The surface we are concerned with lies near the N-terminus of a tetratricopeptide repeat-containing protein from Cytophagales. It is mostly helical, with aromatic and aliphatic side chains beside a short acidic loop, and the binder that covered it was a nanobody of 118 residues.

Here is the target: MNRLQHLLAFCEEDPADPFNWYGLALEYQKTDPVKAGETFDLLLRDFPRYIPTYYHAAQHWADAGDETKARSVYEKGISEATAARDAHALRELRSALMRWEEEWE

And here is the starting nanobody: EVQLVESGGGLVQPGGSLTLSCAASGFTFSDYDMAWYRQAPGKKRELVAGVKNDNITVYMDSVKGRFTISRDNAKNSVYLQMNSLRAEDTAVYYCAALDRSPSFNMYWGQGTLVTVSS

Modelled complex:
């Protein structure tokens, strides 16, 4: 059983709530990576201040092998977390970027 | 630690009504989106109705106008009022809670059986 039906319904009824789009992207990652990427791109475009997006979107593109896009998303997330003074998110994003860069070797 | 306990299921005739209740514990109830799902024999579990932490509701087309979801944050409870019941509504009904944190966890109750039969 998955949450896809729930999340699609709420994205339609409340499209201004980035949480629903975020959940939808995570759910799509399980079954439809193309739609997951499209949903992450929607979040990055329409809800750039929704900090939780950045970690997962960057990981998505890193897993897909798109190094340039993954790095860009990590860096944008760090910038947005800094602007929001979200120390926890900033620390998590910096750590994730560092670990990912170390794995390239 | 998270618990969702459904009640109110039973046998009812077509056209009848039932109210399902779900009592929640082990989390900050007002921070969660709540929903009712159902699963008929041989079918996939499907969403029936949902209510967000800010009281925005959603209903599947097959139940619109017949079912009403509501929540009472003071009682840590969510309800499903089911009117004009049909044989097709026969299923096990499950309460679900969706964590609005970035971890995005979903929790399920054990279910309550609703049987609509002549």
């Amino acid at each position: 059983m998955n949450r896809l039906q729930h999340l699609l319904a709420f994205c339609e009824e409340d499209p201004a709530d980035p949480f629903n789009w975020y959940g939808l992207a995570l759910e799509y990652q399980k079954t439809d990576p193309v739609k997951a990427g499209e949903t992450f791109d929607l979040l990055l475009r329409d809800f750039p201040r929704y900090i939780p997006t950045y970690y997962h979107a960057a990981q998505h593109w890193a897993d897909a092998g798109d190094e340039t896009k993954a790095r860009s998303v990590y860096e944008k997330g760090i910038s947005e977390a800094t602007a929001a003074r979200d120390a926890h998110a900033l620390r998590e994003l910096r750590s994730a970027l560092m670990r990912w860069e170390e794995e390239w070797e | 630690e998270v618990q969702l306990v459904e009640s109110g299921g039973g046998l009812v005739q077509p056209g009848g009504s039932l109210t399902l209740s779900c009592a929640a514990s082990g989390f900050t109830f007002s921070d969660y989106d709540m929903a009712w799902y159902r699963q008929a024999p041989g079918k996939k579990r499907e969403l029936v109705a949902g209510v967000k932490n800010d009281n925005i509701t959603v209903y599947m087309d097959s139940v619109k106008g017949r079912f009403t979801i509501s929540r009472d944050n003071a009682k840590n409870s969510v309800y499903l009022q089911m009117n004009s019941l049909r044989a097709e509504d026969t299923a096990v009904y499950y309460c679900a809670a969706l964590d609005r944190s970035p971890s995005f966890n979903m929790y399920w109750g054990q279910g309550t059986l609703v049987t609509v039969s002549s």

Residues are numbered sequentially along each chain, not by an antibody scheme. Every structure, and every gain or loss I describe, was computed rather than measured. Each step tried a mutation on the incumbent, the best design up to that point.

## Step 1: M106K

Let us begin in the binder's CDR3, where M106, resting against the target's R3, became lysine. In this variant, the predicted interaction was greatly weakened. No reliable pose emerged, but a positive charge next to an arginine may well have been repelled.

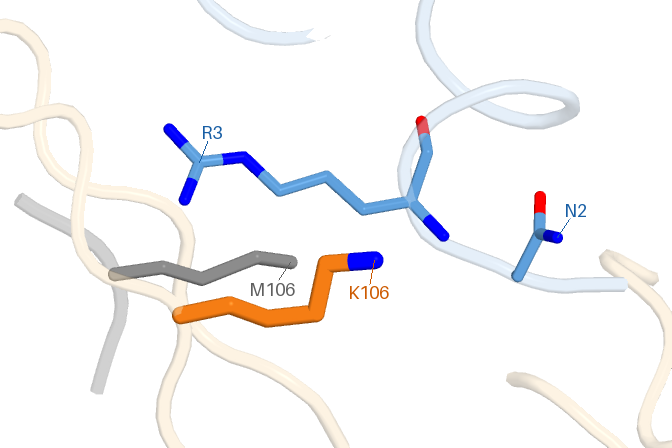
M106K beside target N2 and R3, with the old side chain gray, the new one orange and the target's residues blue. Each close-up shows one of several predicted models, with close polar atoms joined by dashes; the text follows the consensus of the predictions, so the two can differ.

## Step 2: R100L

In the same loop, R100 formed a salt bridge with the target's D17 and lay against its F19. With leucine there, the prediction was a looser binder than the incumbent. The pose was uncertain, though leucine could not have kept the salt bridge, which was probably part of the cost.

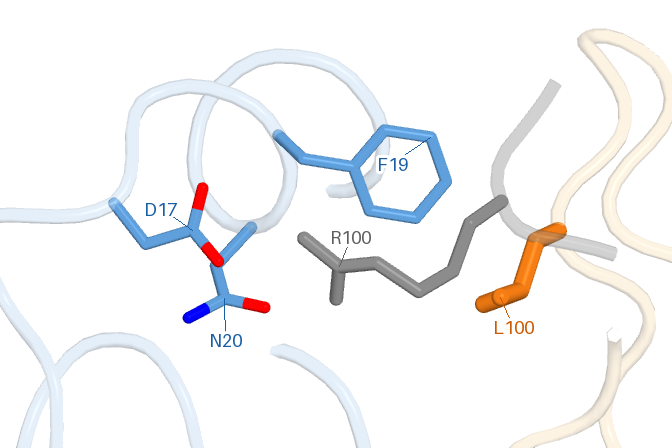
R100L with target D17, F19 and N20.

## Step 3: M106Q

Back beside the target's R3, the binder's M106 became glutamine. This mutation was predicted to lower affinity. There was no dependable structure to inspect, but glutamine is about as long as methionine and more polar, so perhaps the site preferred a nonpolar surface.

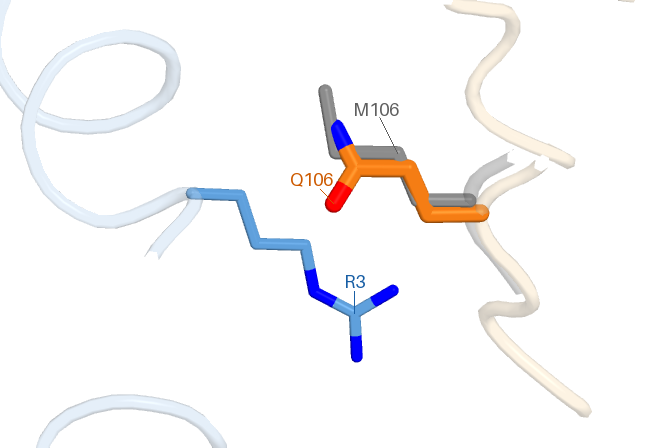
M106Q next to target R3.

## Step 4: R100Q

Glutamine then replaced the binder's R100, the partner of target D17 and F19. This binder was expected to hold on far less avidly than the incumbent. Its placement was unresolved. Glutamine offers neither arginine's charge nor leucine's hydrophobicity, which might account for the larger loss.

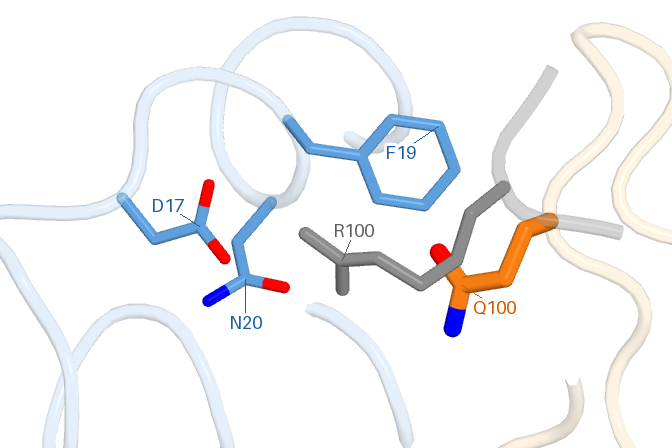
R100Q near target D17, F19 and N20.

## Step 5: V58A

Over in CDR2, V58 touched the target's A9, F10 and E13, and it was trimmed to alanine. The modelled interaction was strengthened, and V58A joined the incumbent.

Alanine kept only the contact with F10. Elsewhere, the binder's I56 also reached F10, and its D33 settled against target H6 with a hydrogen bond. A smaller side chain seems to have let the nanobody sit more snugly on the helix.

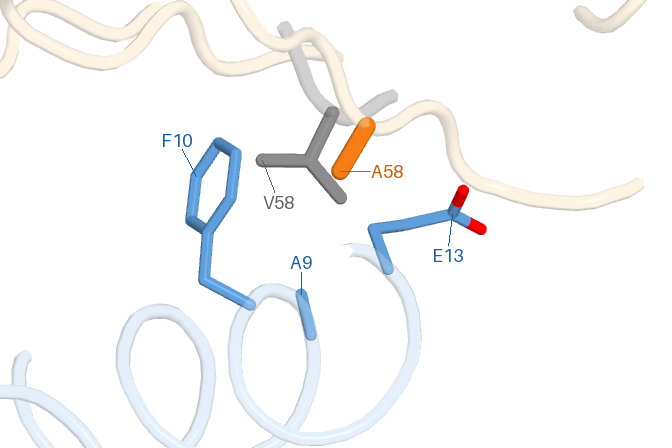
V58A facing target A9, F10 and E13.

## Step 6: M106W

The binder's M106, now touching both N2 and R3 of the target, became tryptophan. The prediction was a tighter binder than the incumbent, so this mutation was carried forward with V58A.

The indole lay against target R3 and H6. The binder's Y37 took over from D33 in hydrogen bonding to H6, its L47 also met that histidine, and its L98 shifted from H6 to target F19. A broad, flat ring suits arginine and histidine neighbours, and it plausibly filled this corner better.

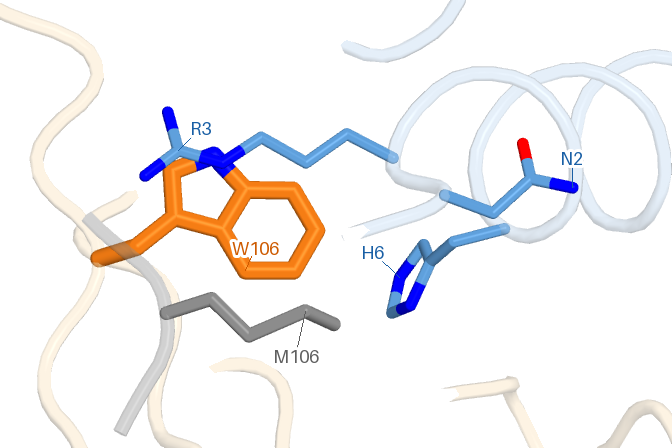
M106W among target N2, R3 and H6.

## Step 7: T57G

T57 in CDR2 only grazed the target's F10 and E13. Its mutation to glycine was predicted to lower affinity sharply. No trustworthy pose resulted, and such faint contacts hardly explain the loss. Glycine may have loosened the backbone that positioned the neighbouring residues.

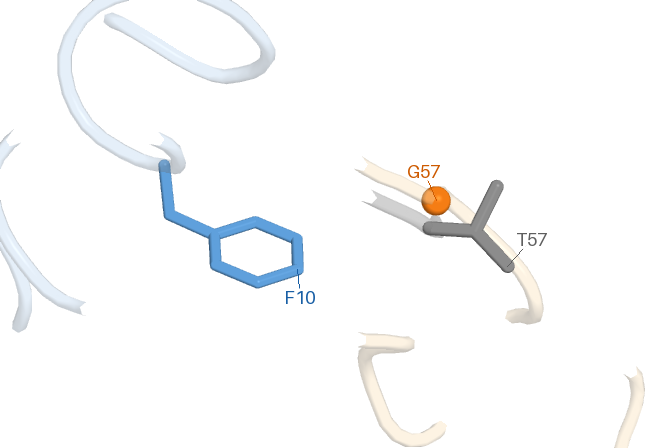
T57G near target F10.

## Step 8: A58R

Next door, the binder's A58, lying on target F10, became arginine. This binder was expected to attach much less avidly than the incumbent. It could not be placed with confidence. Although acidic target residues were nearby, arginine was probably too bulky for a site where alanine had outdone valine.

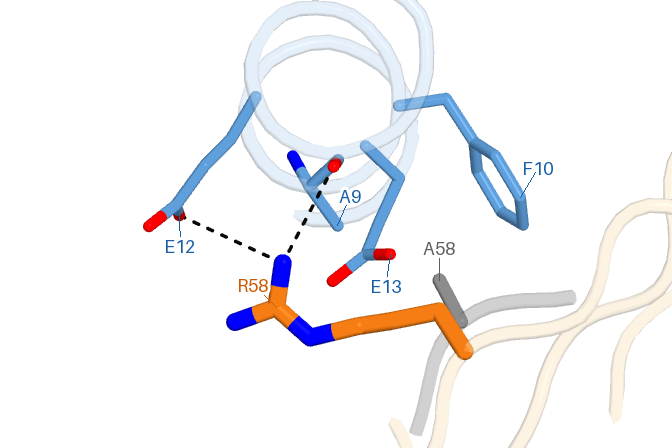
A58R with target A9, F10, E12 and E13.

## Step 9: P102D

P102 in CDR3 leaned on the target's P52 and made a backbone hydrogen bond with its Y22. In the aspartate variant, the computed interaction was greatly weakened.

Both contacts disappeared, leaving only a brush with Y22. The binder's Y37 and L47 also let go of target H6, though its W108 reached target N2. Trading a rigid ring for a charged side chain may have unsettled the loop and shifted the whole nanobody.

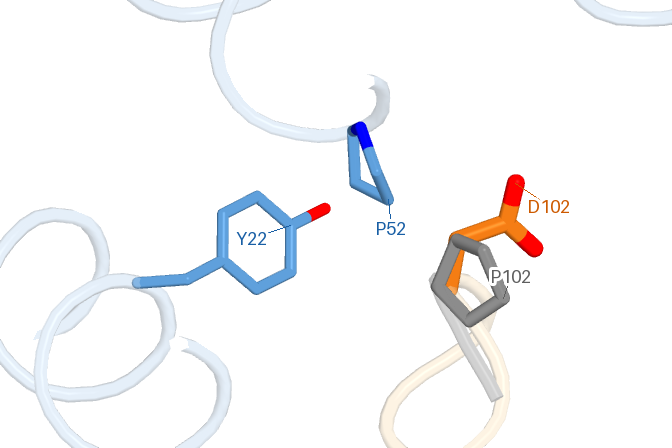
P102D beside target Y22 and P52.

## Step 10: R100K

The binder's R100, still paired with target D17 and resting on F19, now became lysine. The prediction was a far looser binder than the incumbent.

Yet lysine kept both contacts, and the binder's K52 added a hydrogen bond to target N20, so the contacts do not account for this. Perhaps arginine's flat guanidinium group fitted the carboxylate and the aromatic ring in a way that charge alone could not reproduce.

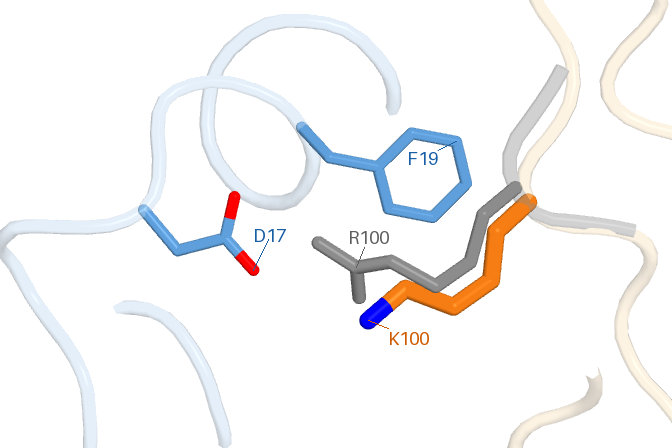
R100K facing target D17 and F19.

## Step 11: L98M

L98 in CDR3, another neighbour of target F19, became methionine. The mutation was computed to be strongly affinity-lowering. Methionine touched both F19 and H6 of the target, but the binder's Y37 lost its hydrogen bond to H6, and its F104 left target L26. The longer side chain may have disturbed the packing around it.

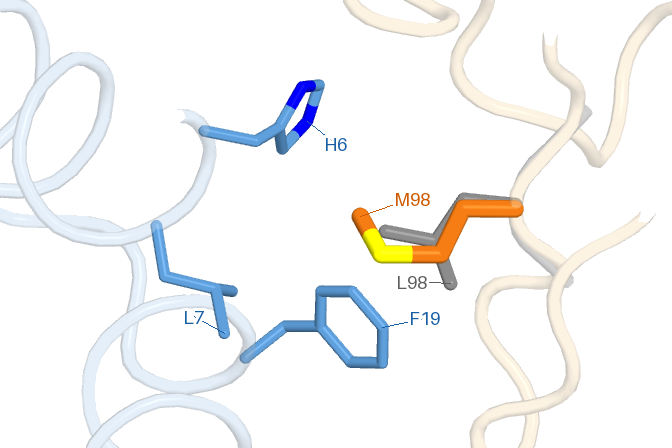
L98M among target H6, L7 and F19.

## Step 12: W106Q

Glutamine replaced the binder's W106, which covered target R3 and H6. This design was expected to bind far less avidly than the incumbent.

Glutamine reached only R3, and the rearrangement of step 6 was undone, with the binder's D33 and L98 returning to H6 in place of Y37 and L47. That suggests the large ring had been supporting the arrangement.

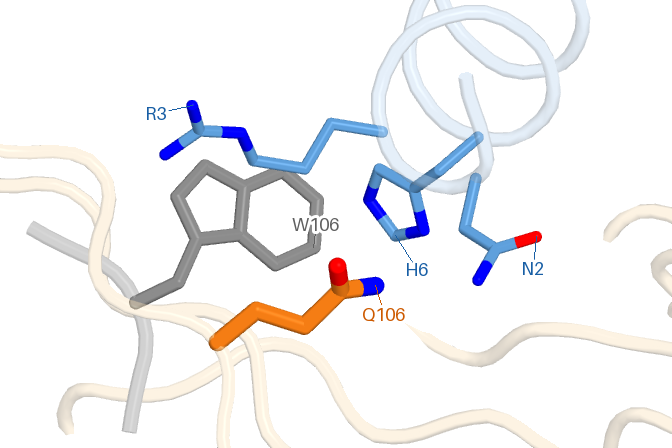
W106Q with target N2, R3 and H6.

## Step 13: P102A

The binder's P102, in contact with target Y22 and P52, became alanine. In this variant, the predicted interaction was weakened. The backbone hydrogen bond with Y22 survived while the packing against P52 went, which may be why the loss was milder than with aspartate.

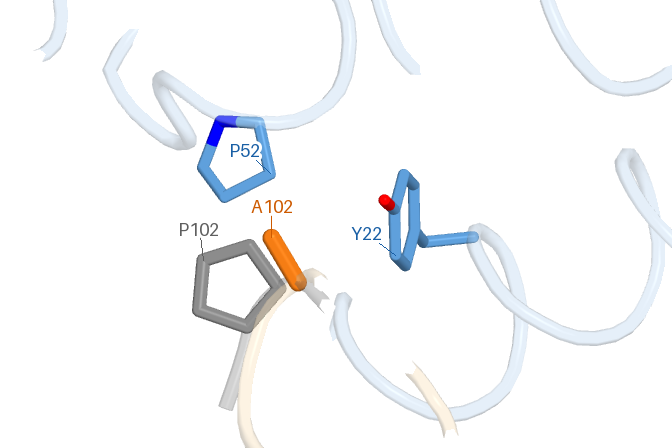
P102A near target Y22 and P52.

## Step 14: G50V

G50 in CDR2 lay just within reach of target F10, and it became valine. The calculation pointed to a much looser binder than the incumbent. No convincing pose was found, and my inference is that a branched side chain had no room so close to that ring.

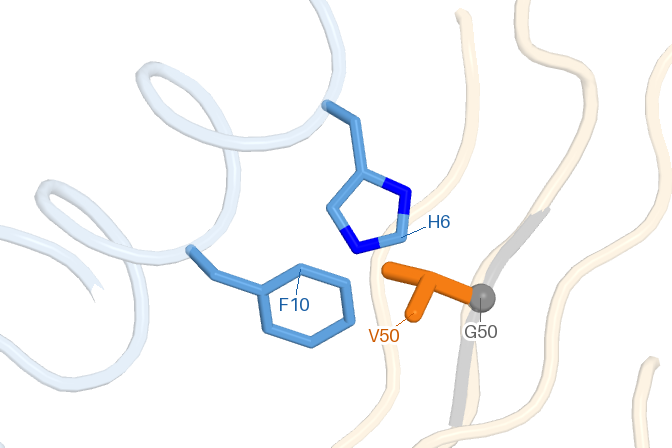
G50V laid onto the earlier design's pose, with target H6 and F10.

## Step 15: W106Y

Tyrosine then stood in for the binder's W106, against target R3 and H6. This mutation was predicted to reduce affinity substantially.

Tyrosine kept both contacts and added a hydrogen bond to H6, while the binder's F104 gained packing and a backbone hydrogen bond with R3. Those contacts leave the loss unexplained, though the size and shape of the indole may have mattered more than aromaticity alone.

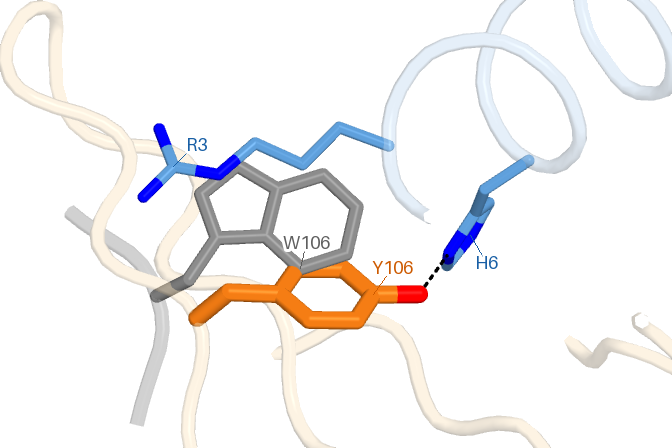
W106Y beside target R3 and H6.

## Step 16: F104M

F104 in CDR3 sat among the target's L7, F19, G23 and L26, and it became methionine. This binder was expected to hold the target more avidly than the incumbent, and the mutation was kept.

Methionine stayed on F19 and G23, gave up the leucines and picked up target Y22. A flexible hydrophobic chain possibly followed this helix better than a rigid ring did.

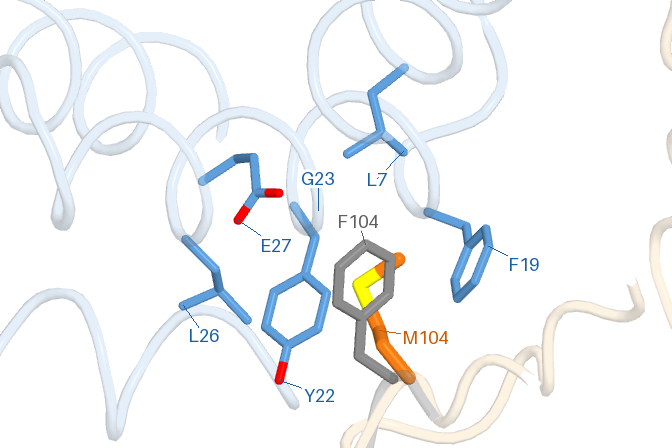
F104M among target L7, F19, Y22, G23 and L26.

## Step 17: D33V

D33 in CDR1, by now only skimming target F19, became valine. In this variant, the modelled interaction was greatly weakened. Valine packed against target F10 and the binder's A58 gained target A9, so the contacts offer no clear cause. The aspartate may have helped to organize the binder's own loops.

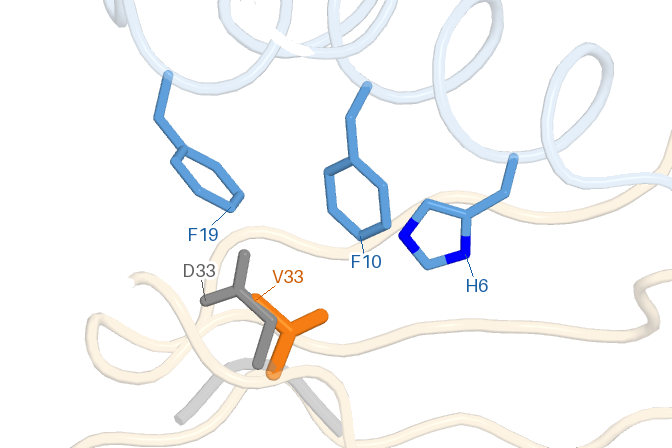
D33V with target H6, F10 and F19.

## The resulting design

The best design overall carried V58A, F104M and M106W. It was predicted to bind far better than the starting nanobody, and its interface was modelled with confidence.

Here is its sequence: EVQLVESGGGLVQPGGSLTLSCAASGFTFSDYDMAWYRQAPGKKRELVAGVKNDNITAYMDSVKGRFTISRDNAKNSVYLQMNSLRAEDTAVYYCAALDRSPSMNWYWGQGTLVTVSS

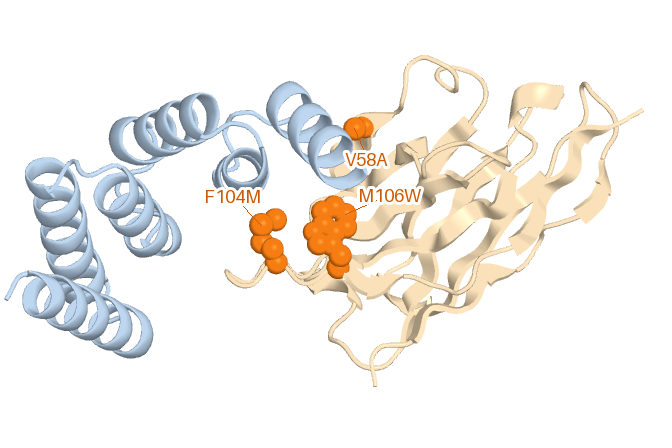
The whole final complex, with the target pale blue, the binder pale orange and the side chains that differ from the start as orange spheres.

So what did this target want from a binder? In CDR3, the predictions favored tryptophan at 106 over target R3 and H6, and proline at 102 against target Y22 and P52. Around target F19 they favored leucine at 98, methionine at 104 and arginine at 100, which also paired with target D17.

In CDR2, they favored small residues facing target F10, glycine at 50 and alanine at 58, with threonine retained at 57. The binder's K52 formed salt bridges with target D14 and D17, and its framework residues Y37 and L47 held target H6, although none of those three binder positions was varied.

The predictions argued against bulk at binder positions 50 and 58, lysine or glutamine at 106, valine at 33, and mutations likely to loosen the backbone at 57 or 102. Even the conservative R100K, L98M and W106Y carried large predicted losses while keeping their own contacts, so on this surface a similar side chain was no safe substitute.